# Reading an antibody interface with chorismate mutase

The starting design is an antibody Fv whose heavy-chain CDR-H3 loop lies against a largely hydrophobic patch on chorismate mutase, with light-chain loops along a neighbouring helix.

Target sequence: MPDDIGVISMVTKAVRGAIKVEDNRAMLIQEASIRLMKELITRNSIAEMDVVSIIFSITKDLTRLNPATSLRSIGFHEIPLFCVQEAFIEGQHSRIIRVLLTFNADEEKTPQPVYLNGAEILRPDLTA

Starting design: VH: QVQLLESGAVLARPGTSVKISCKASGFRFSSSTFHWVKQRPGQGLEWIGGNNLYKGKTMYDPKFQGRVTITADTSTSTVFMELSSLRSEDTAVYYCARPGLFFRSYWGQGTLVTVSS VL: DIQMTQSPSSLSASVGDRVTITCKASQDVGIHLSWYQQKPEKAPKSLIYYTSFSTDGVPSRFSGSGSGTDYTLTISSLQPEDFATYYCLQHLSPPATFGGGTKVEIK

This is the structural model for those sequences.
């Protein structure tokens, strides 16, 4: 058996996701943020200890709640969380939360992006 | 893998105190919130209090305020609950729990406290 | 304190039945309503967080819904392993409060 069989190299990886929010209401932003994060963690089998950072962006029409606050409210206290406003481009899709989740994983892991509730239109190449 | 392991069953006399431990592993202890839940035999669940280690904040149900003390020892990753002035209605199973971070929820196995003369 | 009124306190059902359990809060608890399953002599097990989010390993037949003061746990097709006691919990404001529980028994 080669010496490197069963040796697992941990590297830093990133996965993206997005969700469309039905309306600019705090409860809907909260629910959407939590749902997006749940799907990212589940589909990628991410352990709490492996998370490096979480960066959100929101479109400028989402003003009633910060997605990072939603995660703090469910116990994401030590993980670095950051939220920015998405750059405004005319014709962009409305009411989108995007996320970049950075985490440590096996070198061979293929991150699985998540697009929910109408955000699938942002990546038509993933829905072929 | 996250685990919560509670200390063993206790037989105590009325008017004394008991201190229950809950040893945690598999997560970032210092950023966690822990709760204690009481269940009398054949009865429902009752929240006693919680300790937010990240903010250094402890809260109690007013029914237990003054008799319960929740503390933590980061060096051993252990949360404690001490209940004083024991009464017969304190006979119960006491659970420690960590709220469902990453949509996972963790409970200790429970510690039976029996208060009898 | 926020009071949680859970109903029914018990029910009998057959395998394959749809089961609905409700919790009513004395005031708006928003998304902060969770559901737990407990089997005899075991620690509680989390089923549903934040009204509608399943925990890891929870079968899809379990679903939660509701808003404001009215919340529902539904088991779409009852299985033998689902006979247990179910509790709701509001965790919006301290003290956190459980409902009185619903014992689901085999008919």
């Amino acid at each position: 058996m080669p010496d490197d069989i069963g040796v697992i190299s941990m590297v830093t990886k990133a996965v993206r996701g997005a969700i469309k929010v039905e309306d600019n209401r705090a409860m809907l932003i909260q629910e959407a943020s939590i749902r997006l994060m749940k799907e990212l963690i589940t589909r990628n089998s991410i352990a709490e200890m492996d998370v490096v950072s979480i960066i959100f962006s929101i479109t400028k029409d989402l003003t009633r709640l910060n997605p990072a606050t939603s995660l703090r409210s469910i116990g994401f206290h030590e993980i670095p969380l950051f939220c920015v406003q998405e750059a405004f481009i005319e014709g962009q899709h409305s009411r989108i939360i995007r996320v970049l989740l950075t985490f440590n994983a096996d070198e061979e892991k293929t991150p699985q992006p998540v697009y929910l509730n109408g955000a699938e239109i942002l990546r038509p190449d993933l829905t072929a | 893998q996250v685990q919560l392991l509670e200390s063993g069953a206790v037989l105590a006399r009325p008017g004394t105190s008991v201190k229950i431990s809950c040893k945690a592993s598999g997560f970032r202890f210092s950023s966690s919130t822990f709760h204690w839940v009481k269940q009398r035999p054949g009865q429902g669940l009752e929240w006693i209090g919680g300790n937010n280690l990240y903010k250094g904040k402890t809260m109690y149900d007013p029914k237990f305020q003054g008799r319960v003390t929740i503390t933590a020892d980061t060096s051993t990753s252990t949360v404690f609950m001490e209940l004083s002035s024991l009464r017969s209605e304190d006979t119960a199973v006491y659970y420690c729990a960590r709220p469902g971070l990453f949509f996972r929820s963790y409970w200790g196995q429970g510690t039976l406290v029996t208060v009898s003369s | 304190d926020i009071q949680m009124t859970q109903s029914p306190s018990s029910l009998s059902a057959s395998v394959g039945d749809r089961v609905t359990i409700t919790c009513k809060a004395s005031q708006d608890v928003g998304i902060h309503l969770s559901w737990y399953q407990q089997k005899p002599e075991k620690a509680p097990k989390s089923l549903i967080y934040y009204t509608s989010f399943s925990t890891d390993g929870v079968p899809s037949r379990f679903s939660g819904s509701g808003s404001g003061t009215d919340y529902t746990l539904t088991i779409s097709s009852l299985q033998p392993e689902d006979f247990a006691t179910y509790y709701c919990l509001q965790h919006l404001s301290p003290p956190a409060t459980f409902g009185g529980g619903t014992k689901v028994e085999i008919k």

Every structure and effect here is computed, and none rests on a binding measurement. Antibody residues carry VH or VL and are numbered sequentially along each chain; residues without that label belong to the target.

In CDR-H3, VH Leu101 meets Glu48, Gly75 and Phe76, VH Phe102 nestles among residues including Ile41, Val51, Phe76 and Ile79, and VH Phe103 covers Ile34, Lys38 and Ile74. VH Arg98 forms a salt bridge with Glu48, while VH Ser31 and VH Tyr54 hydrogen-bond to Glu78 and the His77 backbone, respectively. VL Ile31 rests on Gln30, VL Tyr50 on Ile74, and VL Phe53 on the helix from Glu31 to Lys38.

## Design 1

What does VH p.Ser30Thr + VL p.Gly30Asn + VL p.His32Arg do to the starting design?

Prediction: The combination is predicted to be very harmful, leaving no reliable placement on the target. VH Ser30 only grazes Glu78, and neither VL position makes steady contact, so the original contacts do not explain the loss.

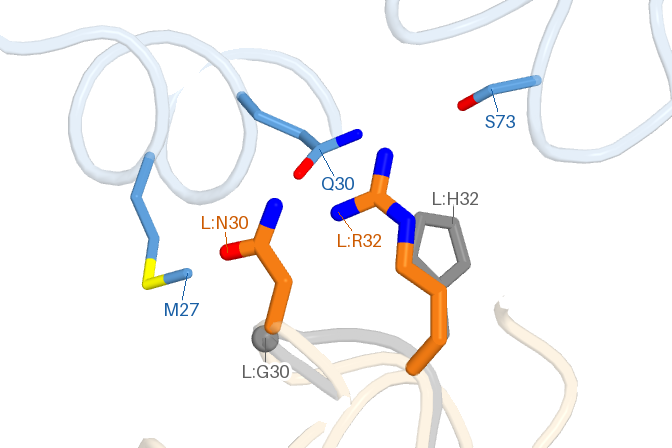
VL p.His32Arg + VL p.Gly30Asn, overlaid on the earlier pose near Met27, Gln30 and Ser73, with old side chains gray, new ones orange and target residues blue. These views use one predicted model apiece and draw its polar contacts as dashes; the text counts only contacts that most of the models share.

## Design 2

How does VH p.Phe27Tyr + VH p.Phe102Leu + VL p.Tyr50Leu fare?

Prediction: It is predicted to be very harmful, with no dependable pose. VH Phe27 is peripheral, but the other replacements remove aromatic rings from the hydrophobic patch and from Ile74. Leucine may cover these surfaces too sparsely, though no single replacement can be blamed.

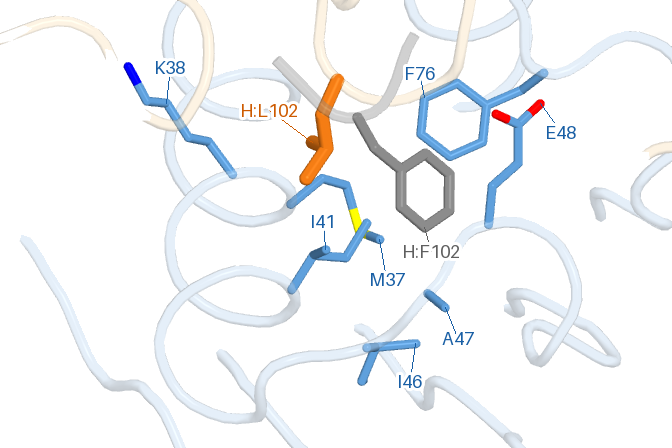
VH p.Phe102Leu with target residues including Ile41, Glu48 and Phe76.

## Design 3

What follows from VH p.Ser30Gly + VL p.Tyr50Met + VL p.Phe53Met?

Prediction: A very harmful effect is predicted, and the binding mode becomes uncertain. Besides trimming a marginal serine, this design exchanges the CDR-L2 rings against Ile74 and the helix for flexible chains. Methionine is hydrophobic but lacks a rigid, flat face, which may matter here.

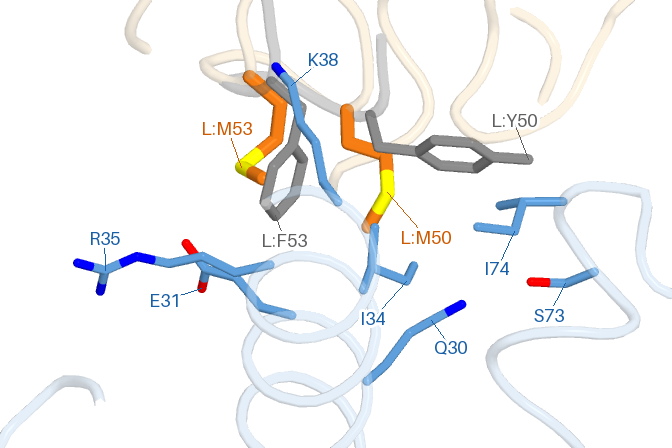
VL p.Phe53Met + VL p.Tyr50Met near Glu31, Ile34, Lys38 and Ile74.

## Design 4

And VH p.Thr33Ile + VH p.Phe103Trp + VH p.Arg104Phe?

Prediction: These are predicted to be very harmful together; no convincing complex emerges. VH Thr33 has no steady contact, and VH Arg104 only brushes Ile41 and Ile46. Tryptophan might crowd the space VH Phe103 occupies between Ile34, Lys38 and Ile74, but that is inference.

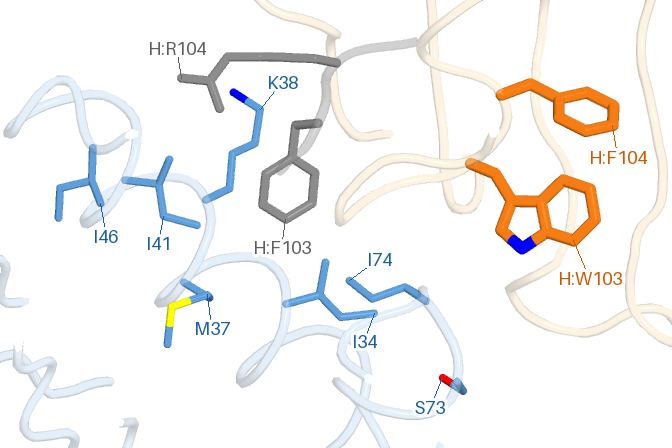
VH p.Phe103Trp + VH p.Arg104Phe, overlaid on the earlier pose near Ile34, Lys38, Ile41 and Ile74.

## Design 5

What happens with VH p.Ser31Gly + VH p.Phe103Leu + VL p.Ile31Arg?

Prediction: This set is predicted to be helpful and becomes the best design so far. The pose shifts. VH Leu103 keeps Ile74, adding a backbone-to-backbone hydrogen bond with it, but leaves Ile34 and Lys38. VH Gly31 gives up the hydrogen bond to Glu78, and VL Arg31 lies against Met27 instead of Gln30.

Nearby, VH Phe102 trades Ala47 and Glu48 for Met37, and VH Thr33 bonds to His77. The smaller leucine may let CDR-H3 settle differently, although the credit is shared.

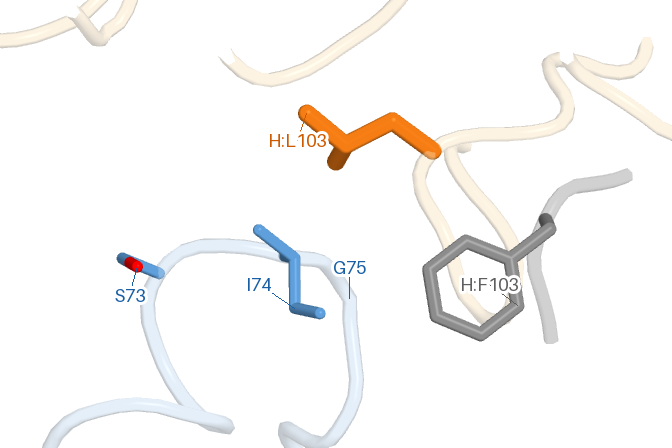
VH p.Phe103Leu beside Ser73, Ile74 and Gly75, with the old binder overlaid on the new pose.

## Design 6

Building on design 5, what comes of VH p.Ser30Thr + VH p.Leu101Phe?

Prediction: The pair is predicted to be helpful, and both replacements are carried forward. VH Thr30 skims Glu78 just as serine did. VH Phe101 retains Glu48, Phe76 and Ile79, extends to Ile41 and Val51, and hydrogen-bonds to Glu48 through its backbone. Fuller coverage of the hydrophobic patch is the likely reason, though the ring is not tested alone.

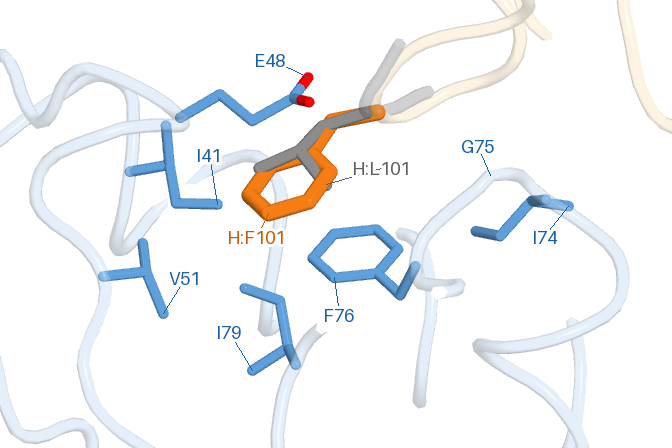
VH p.Leu101Phe among Ile41, Glu48, Val51, Phe76 and Ile79.

## Design 7

How does design 6 respond to VH p.Tyr54Trp + VH p.Leu103His + VL p.Tyr50Val?

Prediction: The change is predicted to be very harmful. VH Tyr54, by now hydrogen-bonded to Arg72, gives way to a tryptophan resting on His77. VL Val50 keeps Gln30 and Ile34 but loses Glu31. VH His103 preserves the Ile74 contacts, though with a more polar side chain. Any of these could contribute.

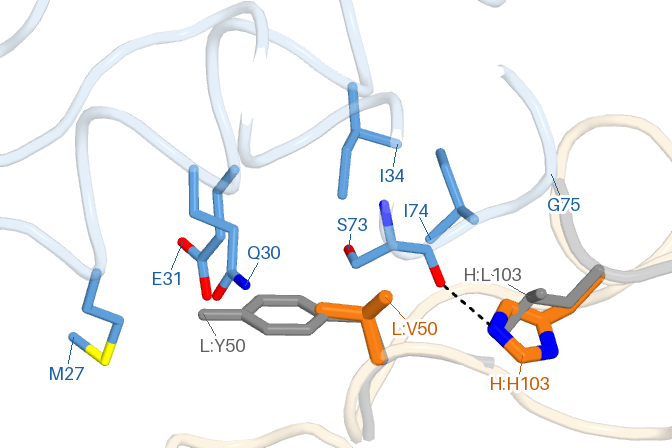
VL p.Tyr50Val + VH p.Leu103His near Gln30, Glu31, Ile34 and Ile74.

## Design 8

What about VH p.Ser32Ala + VL p.Tyr49Val + VL p.Phe53Gly?

Prediction: This design loses any trustworthy pose, and its replacements are predicted to be very harmful. VH Ser32 scarcely reaches Glu78, whereas the framework residue VL Tyr49 leans on Ile34 and VL Phe53 spans Glu31, Ile34 and Arg35. Removing both rings probably strips cover from the helix.

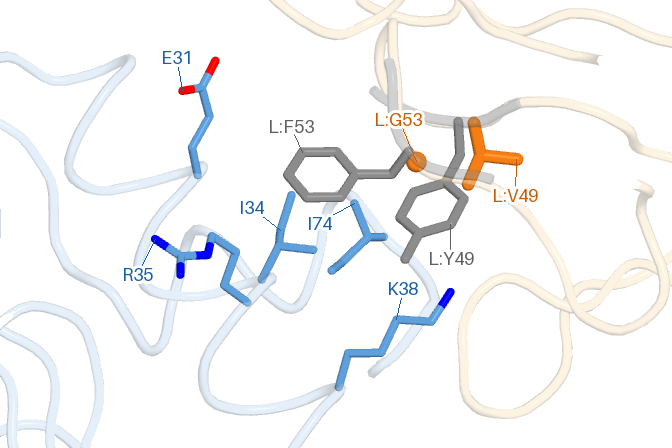
VL p.Phe53Gly + VL p.Tyr49Val, overlaid on the earlier pose near Glu31, Ile34 and Arg35.

## Design 9

Where does VH p.Pro99Tyr + VH p.Gly100Lys + VL p.Tyr50His lead?

Prediction: It is predicted to be very harmful, with no well-defined complex. VH Pro99 and VH Gly100 touch the target only lightly, but proline and glycine often set a loop's shape. VL Tyr50 also yields its place against Gln30, Glu31 and Ile34 to a smaller ring, so the causes cannot be separated.

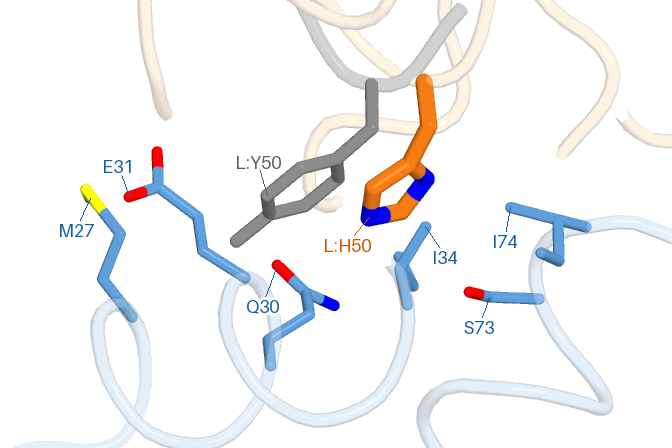
VL p.Tyr50His near Gln30, Glu31, Ile34 and Ile74.

## Design 10

What is the effect of VH p.Lys55Asp + VH p.Ser105Met + VL p.Thr55Ala?

Prediction: Together they are predicted to be helpful, replacing design 6 as the best design so far. None of these positions holds a steady target contact before or after, so contacts offer no explanation. An indirect effect on charge or loop support is possible.

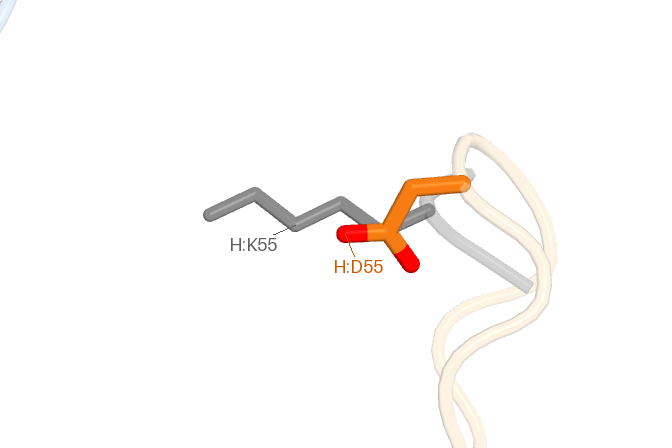
VH p.Lys55Asp, with no target residue close enough to be drawn.

## Design 11

Starting from design 10, what does VH p.Gly31Ser + VH p.Gly100Tyr + VL p.His91Thr bring?

Prediction: The result is predicted to be very harmful. VH Ser31 and VH Tyr100 gain contact with Glu78 and Glu48, respectively, while VL Thr91 loses histidine's faint touch on Ser73. Elsewhere, VL Tyr49 leaves Ile34 and VL Phe53 leaves Glu31. As in design 9, a bulky residue displacing VH Gly100 may strain the loop; new contacts need not mean a better fit.

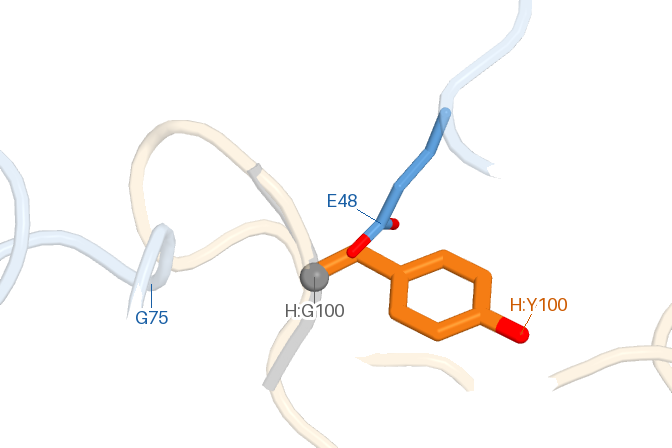
VH p.Gly100Tyr beside Glu48 and Gly75.

## Design 12

How does VH p.Phe27Gln + VH p.Leu103Phe compare?

Prediction: This pair is predicted to be harmful. The replaced positions keep their contacts, marginally with Met49 and more closely with Ile74. However, the salt bridge from VH Arg98 to Glu48 disappears, as do the contacts of VH Phe102 with Ile74 and VL Tyr49 with Ile34. New hydrogen bonds to Glu48 and Glu78 apparently fail to compensate.

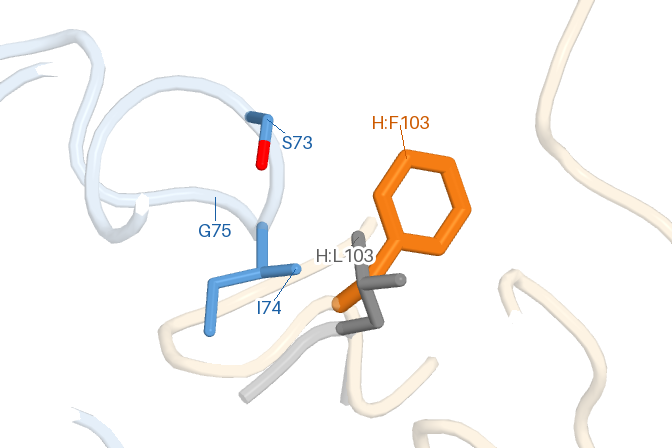
VH p.Leu103Phe beside Ser73, Ile74 and Gly75.

## Design 13

What does VL p.Val29Ile + VL p.Gly30Asn + VL p.His32Arg do in CDR-L1?

Prediction: The set is predicted to be harmless, with no clear gain, so design 10 stays. VL Arg32 hydrogen-bonds to Ser73, which histidine only approached. VL Asn30 brushes Met27 and Gln30, and VL Ile29 makes no steady contact. Neighbouring residues gain contacts with Lys38 and Ile74 but lose others with Met27, Gln30 and Ile34, perhaps an even trade.

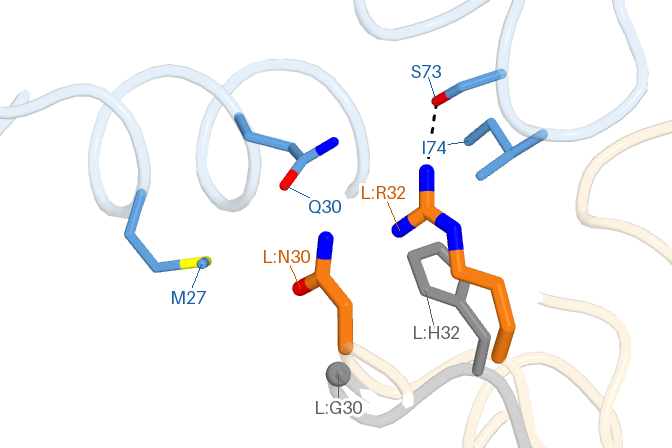
VL p.His32Arg + VL p.Gly30Asn near Met27, Gln30, Ser73 and Ile74, with the old binder overlaid on the new pose.

## Design 14

And VL p.Gly30Asn + VL p.His32Arg by themselves?

Prediction: They too are predicted to be harmless, leaving design 10 in place. The Ser73 hydrogen bond returns, along with the same losses at Met27, Gln30 and Ile34, so VL p.Val29Ile evidently matters little. The pair also appears in design 1, suggesting that its effect depends on the surrounding sequence.

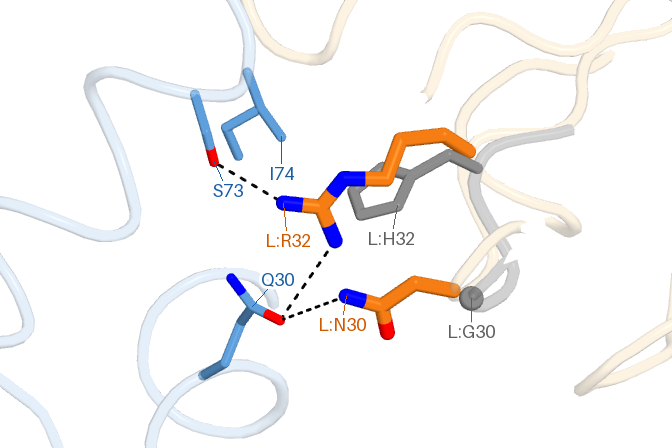
VL p.His32Arg + VL p.Gly30Asn near Gln30, Ser73 and Ile74, with the old binder overlaid on the new pose.

## Design 15

What comes of VH p.Arg98His + VH p.Gly100Arg + VH p.Phe102Leu?

Prediction: A very harmful outcome is predicted, without a credible pose. VH Arg98 bridges Glu48 and Glu78, a job that shorter, mostly neutral histidine is poorly suited to. VH Phe102 spans Met37, Lys38, Ile41, Ile74 and Phe76, which leucine may underfill. With VH Gly100 also replaced, blame cannot be assigned.

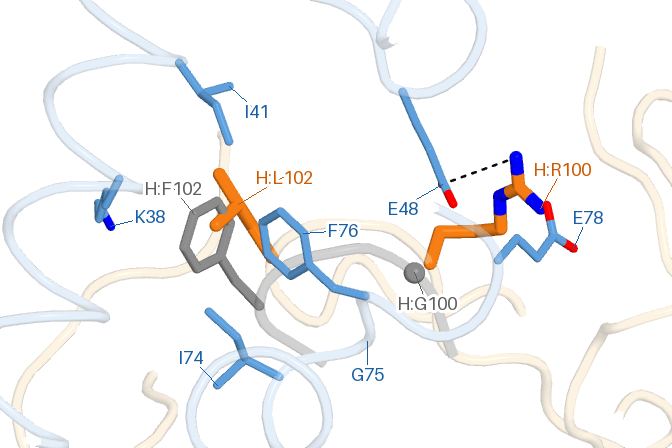
VH p.Phe102Leu + VH p.Gly100Arg near Ile41, Glu48, Ile74 and Phe76.

## Design 16

How about VL p.Arg31Lys + VL p.Phe53Tyr?

Prediction: Though chemically conservative, the pair is predicted to be harmful. VL Lys31 keeps arginine's salt bridge with Glu31 but not its contact with Met27. VL Tyr53 holds Ile34 and exchanges Glu31 for Lys38, while VL Tyr49 leaves Ile34 and bonds to Lys38. Similar shifts are tolerated in design 13, so the contacts do not settle the cause.

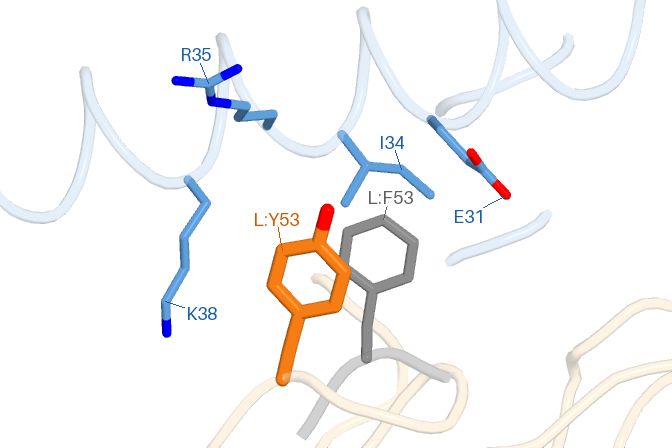
VL p.Phe53Tyr beside Glu31, Ile34, Arg35 and Lys38.

## Design 17

What happens with VL p.Gly30Asn + VL p.His32Arg + VL p.His91Leu?

Prediction: This combination is predicted to be helpful and is kept. VL Asn30 now hydrogen-bonds to Gln30, and VL Arg32 both bonds to Ser73 and lies against Ile74. The gain comes despite lost contacts with Met27 and Ile34 and the loss of the backbone bond from VH Leu103 to Ile74.

Only VL p.His91Leu separates this design from design 14, so it makes the difference in this setting. Since the leucine has no steady target contact, it may act by helping CDR-L1 sit better.

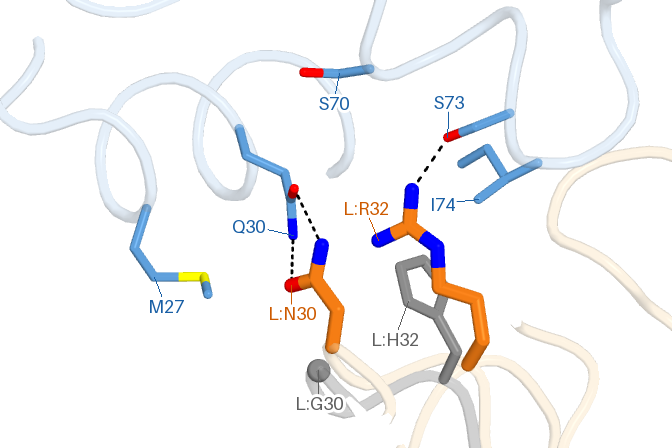
VL p.His32Arg + VL p.Gly30Asn near Gln30, Ser73 and Ile74, with the old binder overlaid on the new pose.

## What the target asks of a binder

Design 17, which accumulates the replacements of designs 5, 6 and 10, is the best overall. It is predicted to be far better than the start, with a confidently modelled interface.

Its sequence: VH: QVQLLESGAVLARPGTSVKISCKASGFRFTGSTFHWVKQRPGQGLEWIGGNNLYDGKTMYDPKFQGRVTITADTSTSTVFMELSSLRSEDTAVYYCARPGFFLRMYWGQGTLVTVSS VL: DIQMTQSPSSLSASVGDRVTITCKASQDVNRRLSWYQQKPEKAPKSLIYYTSFSADGVPSRFSGSGSGTDYTLTISSLQPEDFATYYCLQLLSPPATFGGGTKVEIK

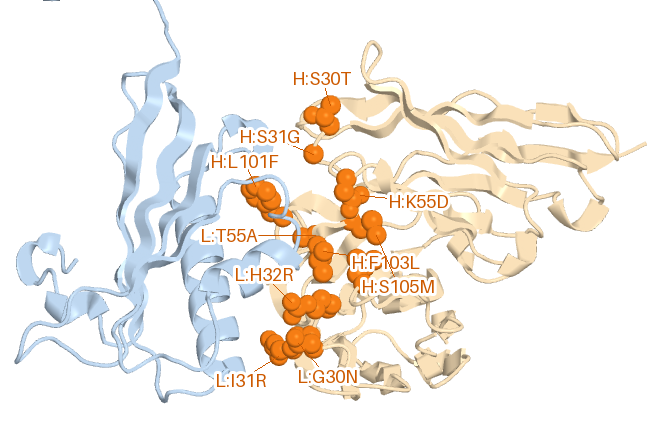
The whole final complex, with the target pale blue, the binder pale orange and side chains that differ from the start as orange spheres.

The predictions favor an aromatic centre. VH Phe101 covers Ile41, Val51, Phe76 and Ile79, while VH Phe102 extends across Ile34, Met37 and Ile74, with the smaller VH Leu103 alongside. Backbone hydrogen bonds to Glu48 and Ile74 secure this loop. Along the helix, the rings of VL Tyr49, VL Tyr50 and VL Phe53 together cover Glu31, Ile34 and Lys38.

At the rim, they favor complementary charges and hydrogen-bonding groups: VH Arg98 for Glu48, VL Arg31 for Glu31, and VH Arg28 for the backbone of Glu48, Met49 and Val51. VL Asn30 and VL Arg32 serve Gln30 and Ser73, paying off when accompanied by VL Leu91.

They argue against shrinking VH Phe102, replacing VL Tyr50 or VL Phe53, enlarging VH Gly100, or putting a ring back in place of VH Leu103. Each warning comes from combined replacements, so it reflects a pattern in the predictions and not an isolated effect.